The target was an Ecp2 effector protein domain-containing protein from Trichoderma: MQLSVLLPFTFAFLASAAKGADPVPDPFALVFSHENYKGSQTLVDNQCTPLDSLYIGSIFIPTIKDHTIKCFFYNDEDCIHDSVVISYAISETSIPTKISDQIMAAECLYF

The starting design was a 67-residue minibinder: MKEIIKVAYNVDGEEFIVKFEKIGDKYILYLIDKDGEEYLLADLPTNDIDIAKNIGQIYAERYKKAQ

This is the structural model for those sequences.
């Protein structure tokens, strides 16, 4: 009969040596196919996201402490600066069809 | 009356616990570490718990990526 009391431990603490500011994720928003944050959803972040085949009914933009997110919506699938149709910094429960029909891509940034 | 819900998310084998505190028409999200310390993540302008839980999952995934 062998009683093994293993105190096996690799002293591999991943010590956060510096407790700086908490990691802040990249900015994002959710684009919904229906009004009031319903239907299918597409994640938009700090990279240019194509939306040209999507119906856009509402946009949910999180509020993050110490950070403001602003999302830009483009009539060009490559998010060319001069192609901005509209920008939002606050969630929108309804997007007019006239605006939604023009949108081909989106990109969100911190300010 | 505020309501509190905690959800455990599994991201690539690592568990992240997110606390949801409903205050009025919004949820306040916190990450809870292994020592029970709470870190404010976001104020969510929604009173829909399913939307809030979806956002919590996204935060857990992005926190793991940021490490």
């Amino acid at each position: 009969m062998q009683l093994s009391v293993l105190l096996p431990f690799t002293f591999a603490f991943l010590a956060s040596a510096a407790k700086g500011a908490d990691p802040v994720p990249d900015p994002f928003a959710l684009v919904f196919s229906h009004e009031n944050y319903k239907g299918s959803q597409t994640l938009v972040d700090n990279q240019c996201t194509p939306l040209d085949s999507l119906y856009i009914g509402s946009i949910f933009i999180p509020t993050i402490k110490d950070h403001t997110i602003k999302c830009f919506f483009y009539n060009d699938e490559d998010c060319i600066h001069d192609s901005v149709v509209i920008s939002y910094a606050i969630s929108e429960t309804s997007i007019p069809t006239k605006i939604s029909d023009q949108i081909m891509a989106a990109e969100c940034l911190y300010f | 009356m505020k309501e509190i819900i905690k959800v455990a998310y599994n991201v690539d084998g690592e568990e992240f616990i997110v606390k949801f505190e409903k205050i009025g028409d919004k949820y306040i999200l916190y990450l809870i570490d292994k020592d029970g310390e709470e870190y404010l993540l976001a104020d969510l302008p929604t009173n829909d718990i399913d939307i809030a839980k979806n956002i919590g999952q996204i935060y857990a995934e992005r926190y793991k990526k940021a490490q």

The site on the target combined strand residues (Leu30, Phe32, Gln41, Leu43 and Phe60) with several loops. These included the proline-containing stretch from Gly20 to Phe28, the loop carrying Tyr37, and the segment from Ile61 to Lys65. All structures and binding effects described here were computed, and experiments might show something different. Each candidate was built on and compared with the baseline, meaning the best design up to that point.

## Candidate 1: Ile58 to Arg

Ile58, in the binder's helix, was changed to Arg. It had no assignable contacts, because the starting design could not be placed reliably on the target. The candidate underperformed in silico. It had no dependable pose either, so contacts could not explain the drop.

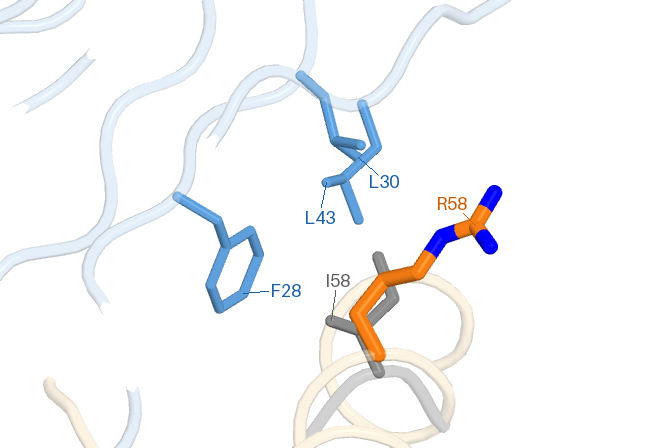
Ile58 to Arg near target Phe28, Leu30 and Leu43, with the old side chain in gray, the new one in orange and target residues in blue. Dashes in these pictures mark polar contacts in a single prediction; the text counts only contacts that most of the models share.

## Candidate 2: Asn54 to Phe, Arg62 to Lys

Two helix residues were substituted together, Asn54 to Phe and Arg62 to Lys, neither with known partners on the target. The pair came out behind in the prediction. Placement remained uncertain, and the effects of the two could not be separated.

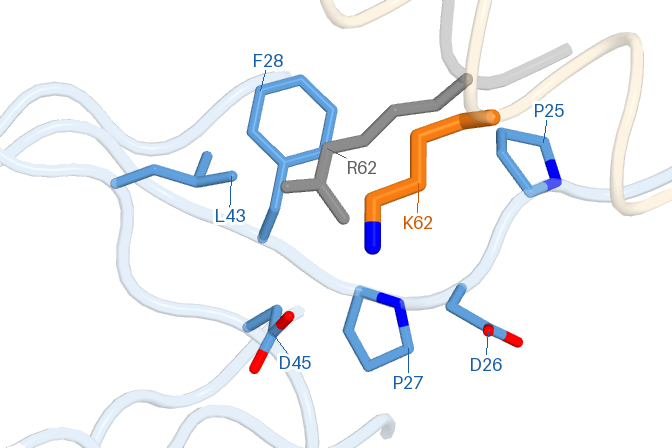
Arg62 to Lys, with target residues including Pro25, Phe28 and Asp45.

## Candidate 3: Leu40 to Tyr, Arg62 to Lys, Tyr63 to Ile

Still on the unplaced starting design, Leu40 to Tyr in the fourth strand was combined with Arg62 to Lys and Tyr63 to Ile in the helix. This candidate was predicted to bind far more tightly and became the baseline.

A defined pose appeared. Binder Tyr40 hydrogen-bonded to the backbone of target Thr63 and Lys65 and lay against Ile64 and Lys65. Binder Lys62 rested on target Pro25 and Phe28 and formed a salt bridge with Asp45, while binder Ile63 only grazed target Pro25. Tyrosine offers both a broad ring and a hydroxyl, which may have helped anchor the strand, but no substitution was tested alone.

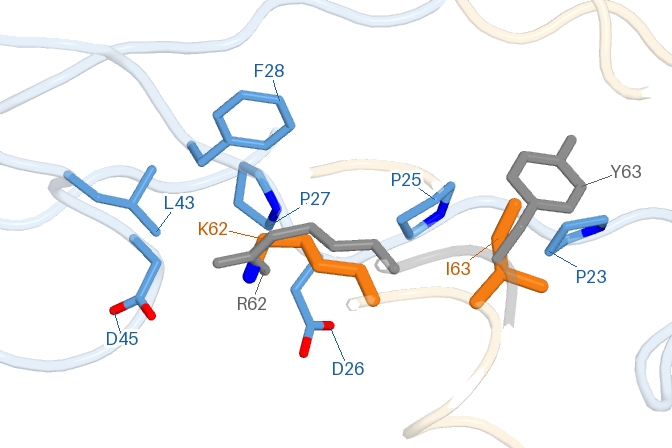
Arg62 to Lys and Tyr63 to Ile, with target residues including Pro23, Pro25, Phe28 and Asp45.

## Candidate 4: Tyr40 to Gln, Ile58 to Val, Lys62 to Phe

The substitutions were Tyr40 to Gln, Ile58 to Val and Lys62 to Phe. Tyr40 and Lys62 held the contacts just described, and Ile58 covered target Phe28, Leu30 and Leu43. The result was a far poorer predicted binder that could no longer be placed reliably. Disturbing three contact points at once probably removed too much support.

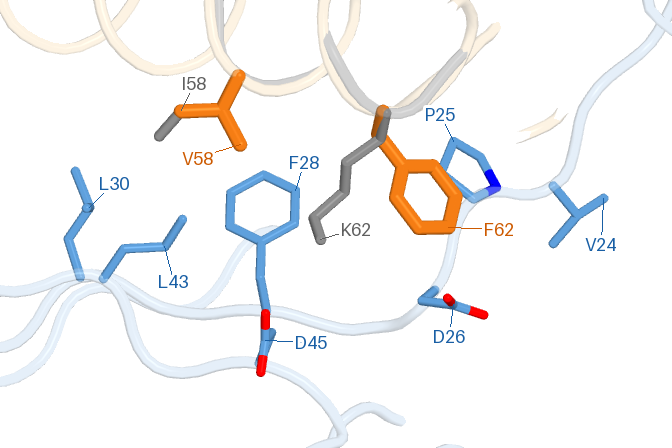
Lys62 to Phe and Ile58 to Val, overlaid in a shared pose near target Pro25, Phe28, Leu30 and Leu43.

## Candidate 5: Ile51 to Val

Helix residue Ile51, which touched target Tyr37 and Phe60, was shortened to Val. Binding was predicted to be weaker. Val51 reached Tyr37 but not Phe60, and a new salt bridge between binder Asp48 and target Lys38 did not compensate. Valine may have been too small to fill this aromatic patch.

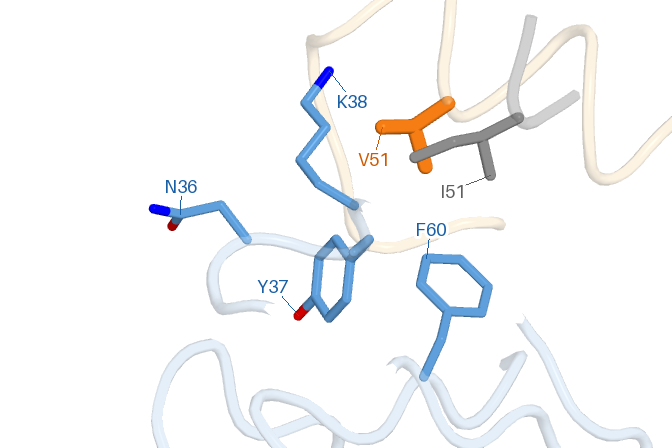
Ile51 to Val beside target Asn36, Tyr37, Lys38 and Phe60.

## Candidate 6: Thr46 to Val

Thr46, a binder loop residue resting on target Phe60, was replaced with Val. The candidate came out behind in the prediction. Val46 contacted target Tyr37 instead, and binder Tyr40 lost its hold on target Lys65. The two side chains are similar in shape, so threonine's hydroxyl may have helped position the loop.

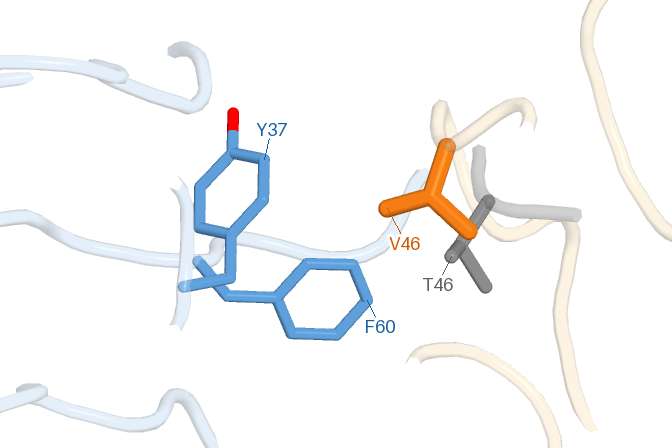
Thr46 to Val beside target Tyr37 and Phe60.

## Candidate 7: Leu41 to Ile

Leu41, on the fourth strand, only brushed target Ile64 and was changed to Ile. Predicted binding was about the same, and the baseline stayed. Ile41 made the same marginal contact. Among other shifts, the salt bridge from binder Lys62 to target Asp45 disappeared, suggesting that it was dispensable.

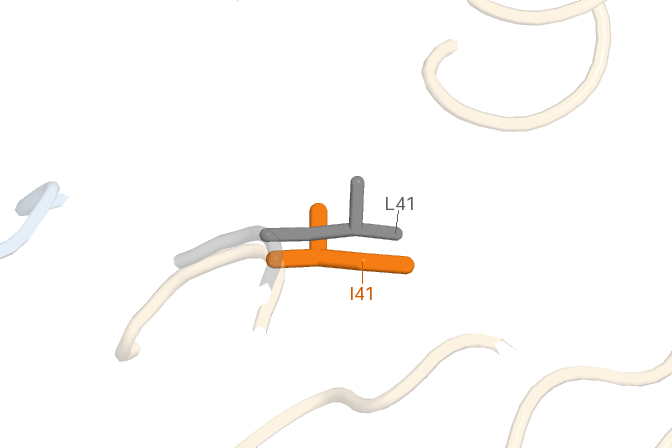
Leu41 to Ile, with no target residue near enough to be drawn.

## Candidate 8: Leu44 to Ala

Leu44, further along that strand, lay against target Phe60 and Pro62 and was cut back to Ala. This was a poorer predicted binder. Ala44 kept Phe60 but lost Pro62, and the salt bridge to target Asp45 also went. A lone methyl group probably buried less of this nonpolar surface.

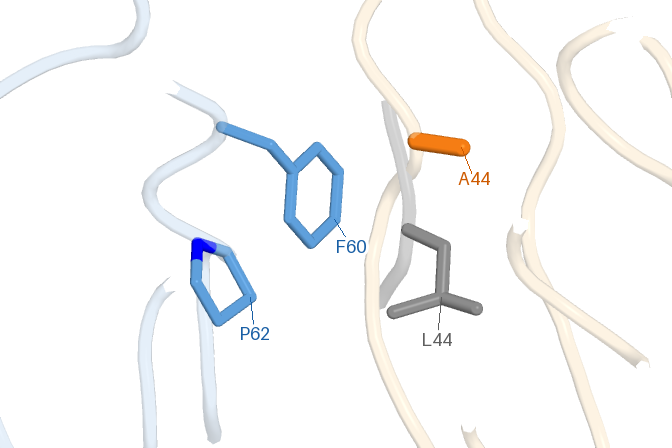
Leu44 to Ala beside target Phe60 and Pro62.

## Candidate 9: Leu31 to Ile

Leu31, in the binder's third strand, had no consistent contact with the target and was swapped for Ile. The prediction was essentially unchanged, and Leu was retained. Ile31 also made no lasting contact, as might be expected of a conservative substitution outside the main interface.

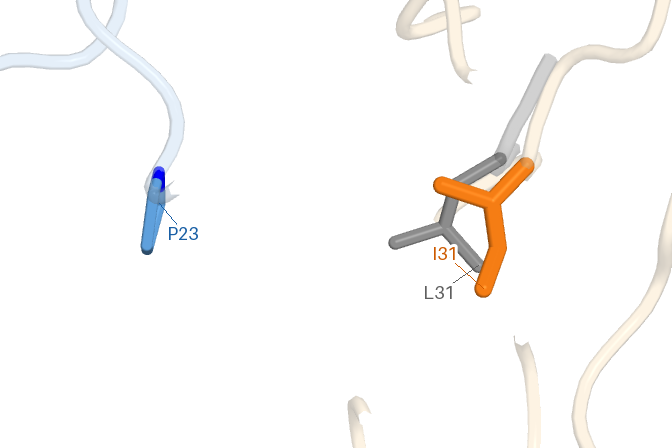
Leu31 to Ile, shown with target Pro23.

## Candidate 10: Ala42 to Thr

Ala42, on the fourth strand, lightly touched target Pro62, Thr63 and Ile64 and was changed to Thr. The candidate underperformed in silico by a wide margin, with no reliable pose remaining. The light contact may have reflected a tight space, where a larger, branched side chain would push the strand away from the target.

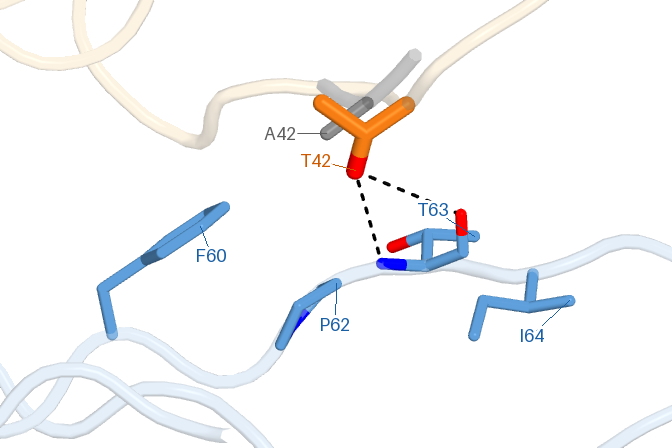
Ala42 to Thr beside target Phe60, Pro62, Thr63 and Ile64.

## Candidate 11: Thr46 to Met

Loop residue Thr46, in contact with target Phe60, was this time replaced with Met. The candidate was predicted to bind more weakly. Like valine, methionine moved to target Tyr37, and binder Tyr40 again let go of target Lys65. The same pattern from two differently shaped nonpolar residues suggested that a small polar one suited this loop better.

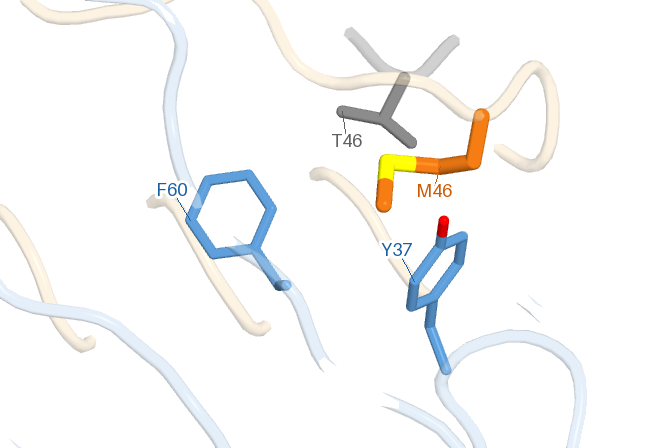
Thr46 to Met beside target Tyr37 and Phe60.

## Candidate 12: Asp43 to Ile

Strand residue Asp43 lay against target Thr63 and shared a backbone-to-backbone hydrogen bond with it. Changing it to Ile gave a better predicted binder, which became the baseline.

Ile43 kept both interactions. Binder Leu41, Lys62 and Ile63 gained packing against target Val24, Leu43 and Pro25, respectively. Meanwhile, binder Tyr40 lost its hydrogen bond to target Lys65, and binder Leu44 and Ile51 lost target Pro62 and Phe60, respectively. The benefit may have come from this redistribution, since the local contacts did not explain it.

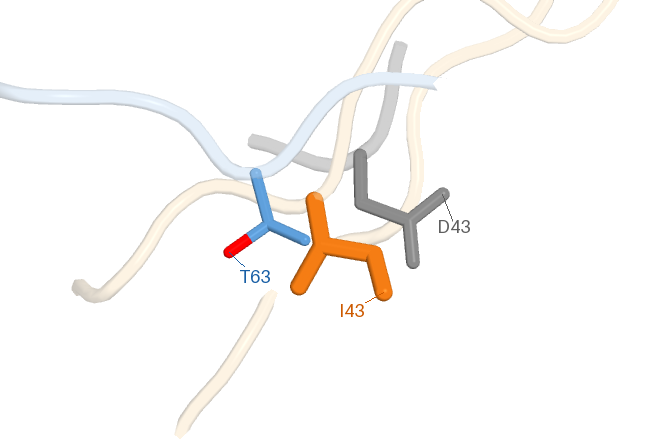
Asp43 to Ile beside target Thr63.

## Candidate 13: Tyr39 to Glu, Leu41 to Met, Ala42 to Tyr

The fourth strand received Tyr39 to Glu, Leu41 to Met and Ala42 to Tyr. Tyr39 had covered target Asp22 and Pro23, Leu41 had met target Val24, and Ala42 had skimmed target Pro62 through Ile64. The candidate came out far behind in the prediction and had no dependable pose. Charge repulsion from target Asp22 and crowding at binder position 42 were both plausible causes, though neither was isolated.

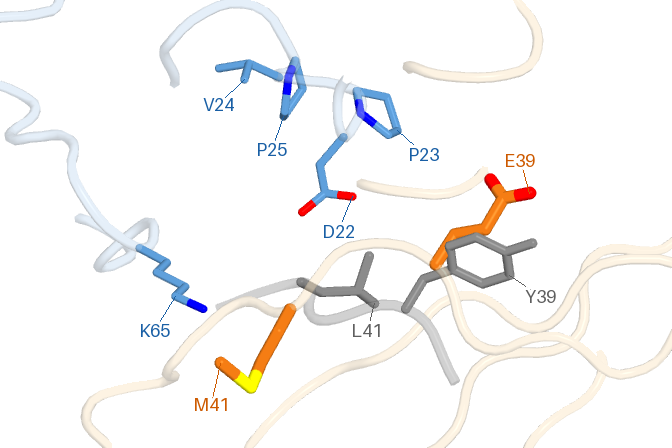
Tyr39 to Glu and Leu41 to Met near target Asp22, Pro23, Val24, Pro25 and Lys65.

## Candidate 14: Tyr39 to Arg

Tyr39, lying over target Asp22 and Pro23, was changed on its own to Arg. Predicted binding was much weaker. Arg39 made only glancing contact with Pro23 and formed no salt bridge with Asp22. Aromatic rings stack well against proline, and a complementary charge apparently could not replace that fit.

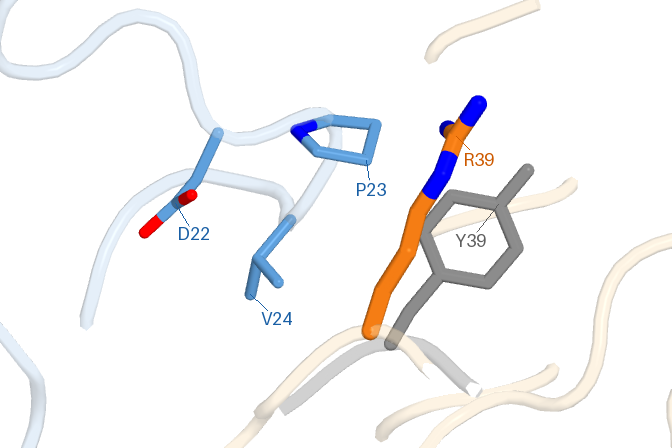
Tyr39 to Arg beside target Asp22, Pro23 and Val24.

## Candidate 15: Ile51 to Met

Helix residue Ile51, which in this baseline contacted only target Tyr37, became Met. The candidate underperformed in silico, even though Met51 reached target Phe32 and Phe60 as well as Tyr37. Elsewhere, binder Tyr40 lost its hydrogen bond to target Thr63 and engaged target Asp22. The long, flexible side chain may have gained its contacts at the expense of the overall fit.

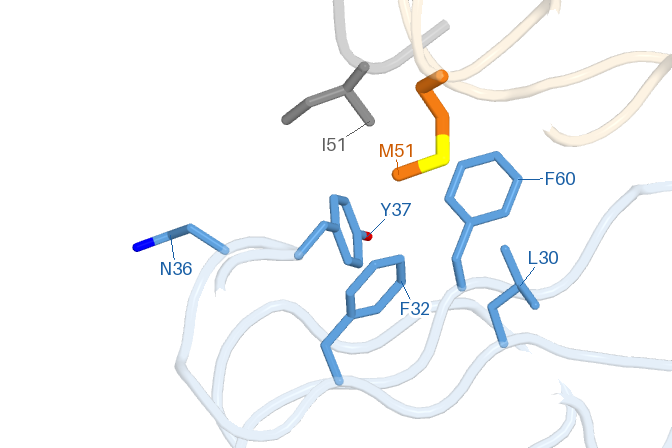
Ile51 to Met among target Leu30, Phe32, Asn36, Tyr37 and Phe60.

## Candidate 16: Tyr59 to Arg

Tyr59, a helix residue set against target Pro25 and Phe28, was replaced with Arg. The result was a much poorer predicted binder with no trustworthy placement. This probably reflected exchanging a well-packed ring for a charge on a nonpolar surface.

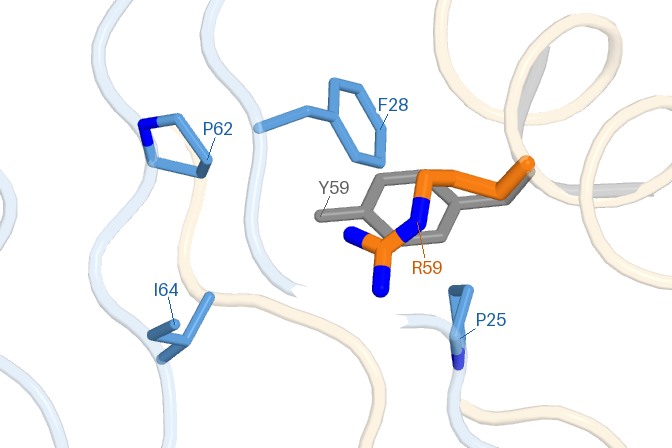
Tyr59 to Arg, overlaid in a shared pose near target Pro25, Phe28, Pro62 and Ile64.

## Candidate 17: Glu37 to Ser, Ile51 to Leu

Glu37 to Ser, on the fourth strand, was paired with Ile51 to Leu. Glu37 had no persistent target contact, while Ile51 touched target Tyr37. The candidate outperformed the baseline in silico, and both substitutions were carried forward.

Leu51 contacted target Tyr37 and Phe60, whereas Ser37 stayed uninvolved. Binder Tyr39 also reached target Gly20, and the backbone of binder Tyr40 hydrogen-bonded to target Asp22, although binder Ile43 stopped packing against target Thr63. Leucine may have fitted the aromatic patch better than the other residues tried, but a contribution from Ser37 could not be excluded.

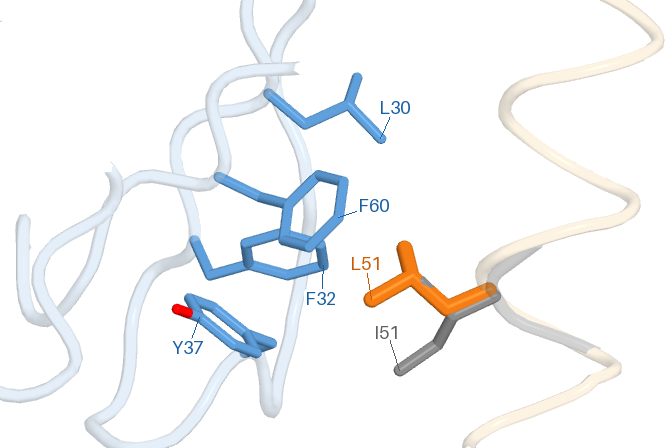
Ile51 to Leu, overlaid in a shared pose near target Leu30, Phe32, Tyr37 and Phe60.

## Candidate 18: Ile43 to Asp

Ile43, now holding target Thr63 only through the backbone hydrogen bond, was changed back to Asp. This candidate was predicted to bind more tightly and became the baseline. Asp43 kept that bond and restored packing against Thr63, while binder Tyr40 regained its hydrogen bond to target Lys65 and binder Ile63 reached target Pro23. Since the opposite substitution had helped earlier, the preference here probably depended on the rest of the binder.

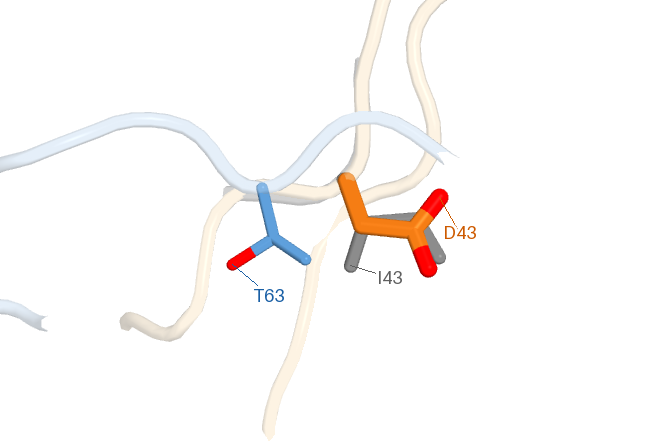
Ile43 to Asp beside target Thr63.

## What the predictions favored

Candidate 18 was the best design overall: MKEIIKVAYNVDGEEFIVKFEKIGDKYILYLIDKDGSEYYLADLPTNDIDLAKNIGQIYAEKIKKAQ

It was a far better predicted binder than the start, with a confidently modelled interface. It carried Glu37 to Ser, Leu40 to Tyr, Ile51 to Leu, Arg62 to Lys and Tyr63 to Ile.

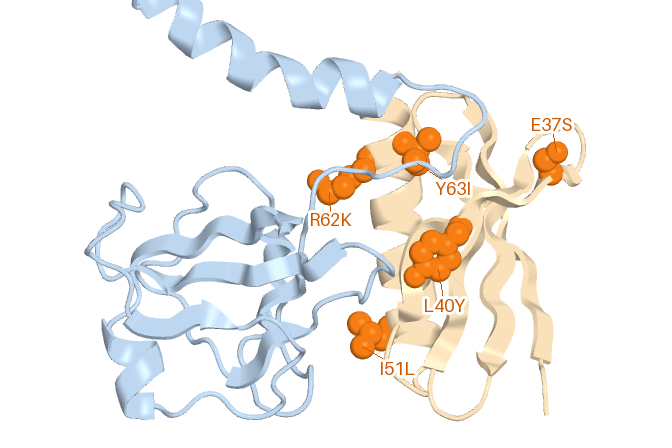
The whole final complex, with the target in pale blue, the binder in pale orange and side chains that differ from the start as orange spheres.

Along the binder's fourth strand, the predictions favored an aromatic Tyr39 over target Gly20 through Pro23, a small Ala42, and a sizeable nonpolar Leu44 against target Phe60 and Pro62. Tyr40 linked target Asp22 with the Thr63 to Lys65 segment, though it was never tested alone. Position 43 bonded to target Thr63 through its backbone with either Asp or Ile, and the following loop favored Thr46 against target Phe60.

On the helix, the favored design presented a mostly nonpolar face. Leu51 met target Tyr37 and Phe60, Ile55 and Ile58 covered target Phe28 and Leu30, Tyr59 and Lys62 lay on target Pro25 and Phe28, and Ile63 met target Pro23 and Pro25. Binder Asn54 added a hydrogen bond to target Gln41.

The single substitutions with the largest predicted penalties were Arg in place of Tyr39 or Tyr59, and Thr in place of Ala42. The predictions also disfavored Ala at binder position 44, Arg at 58, and Val or Met at either 46 or 51.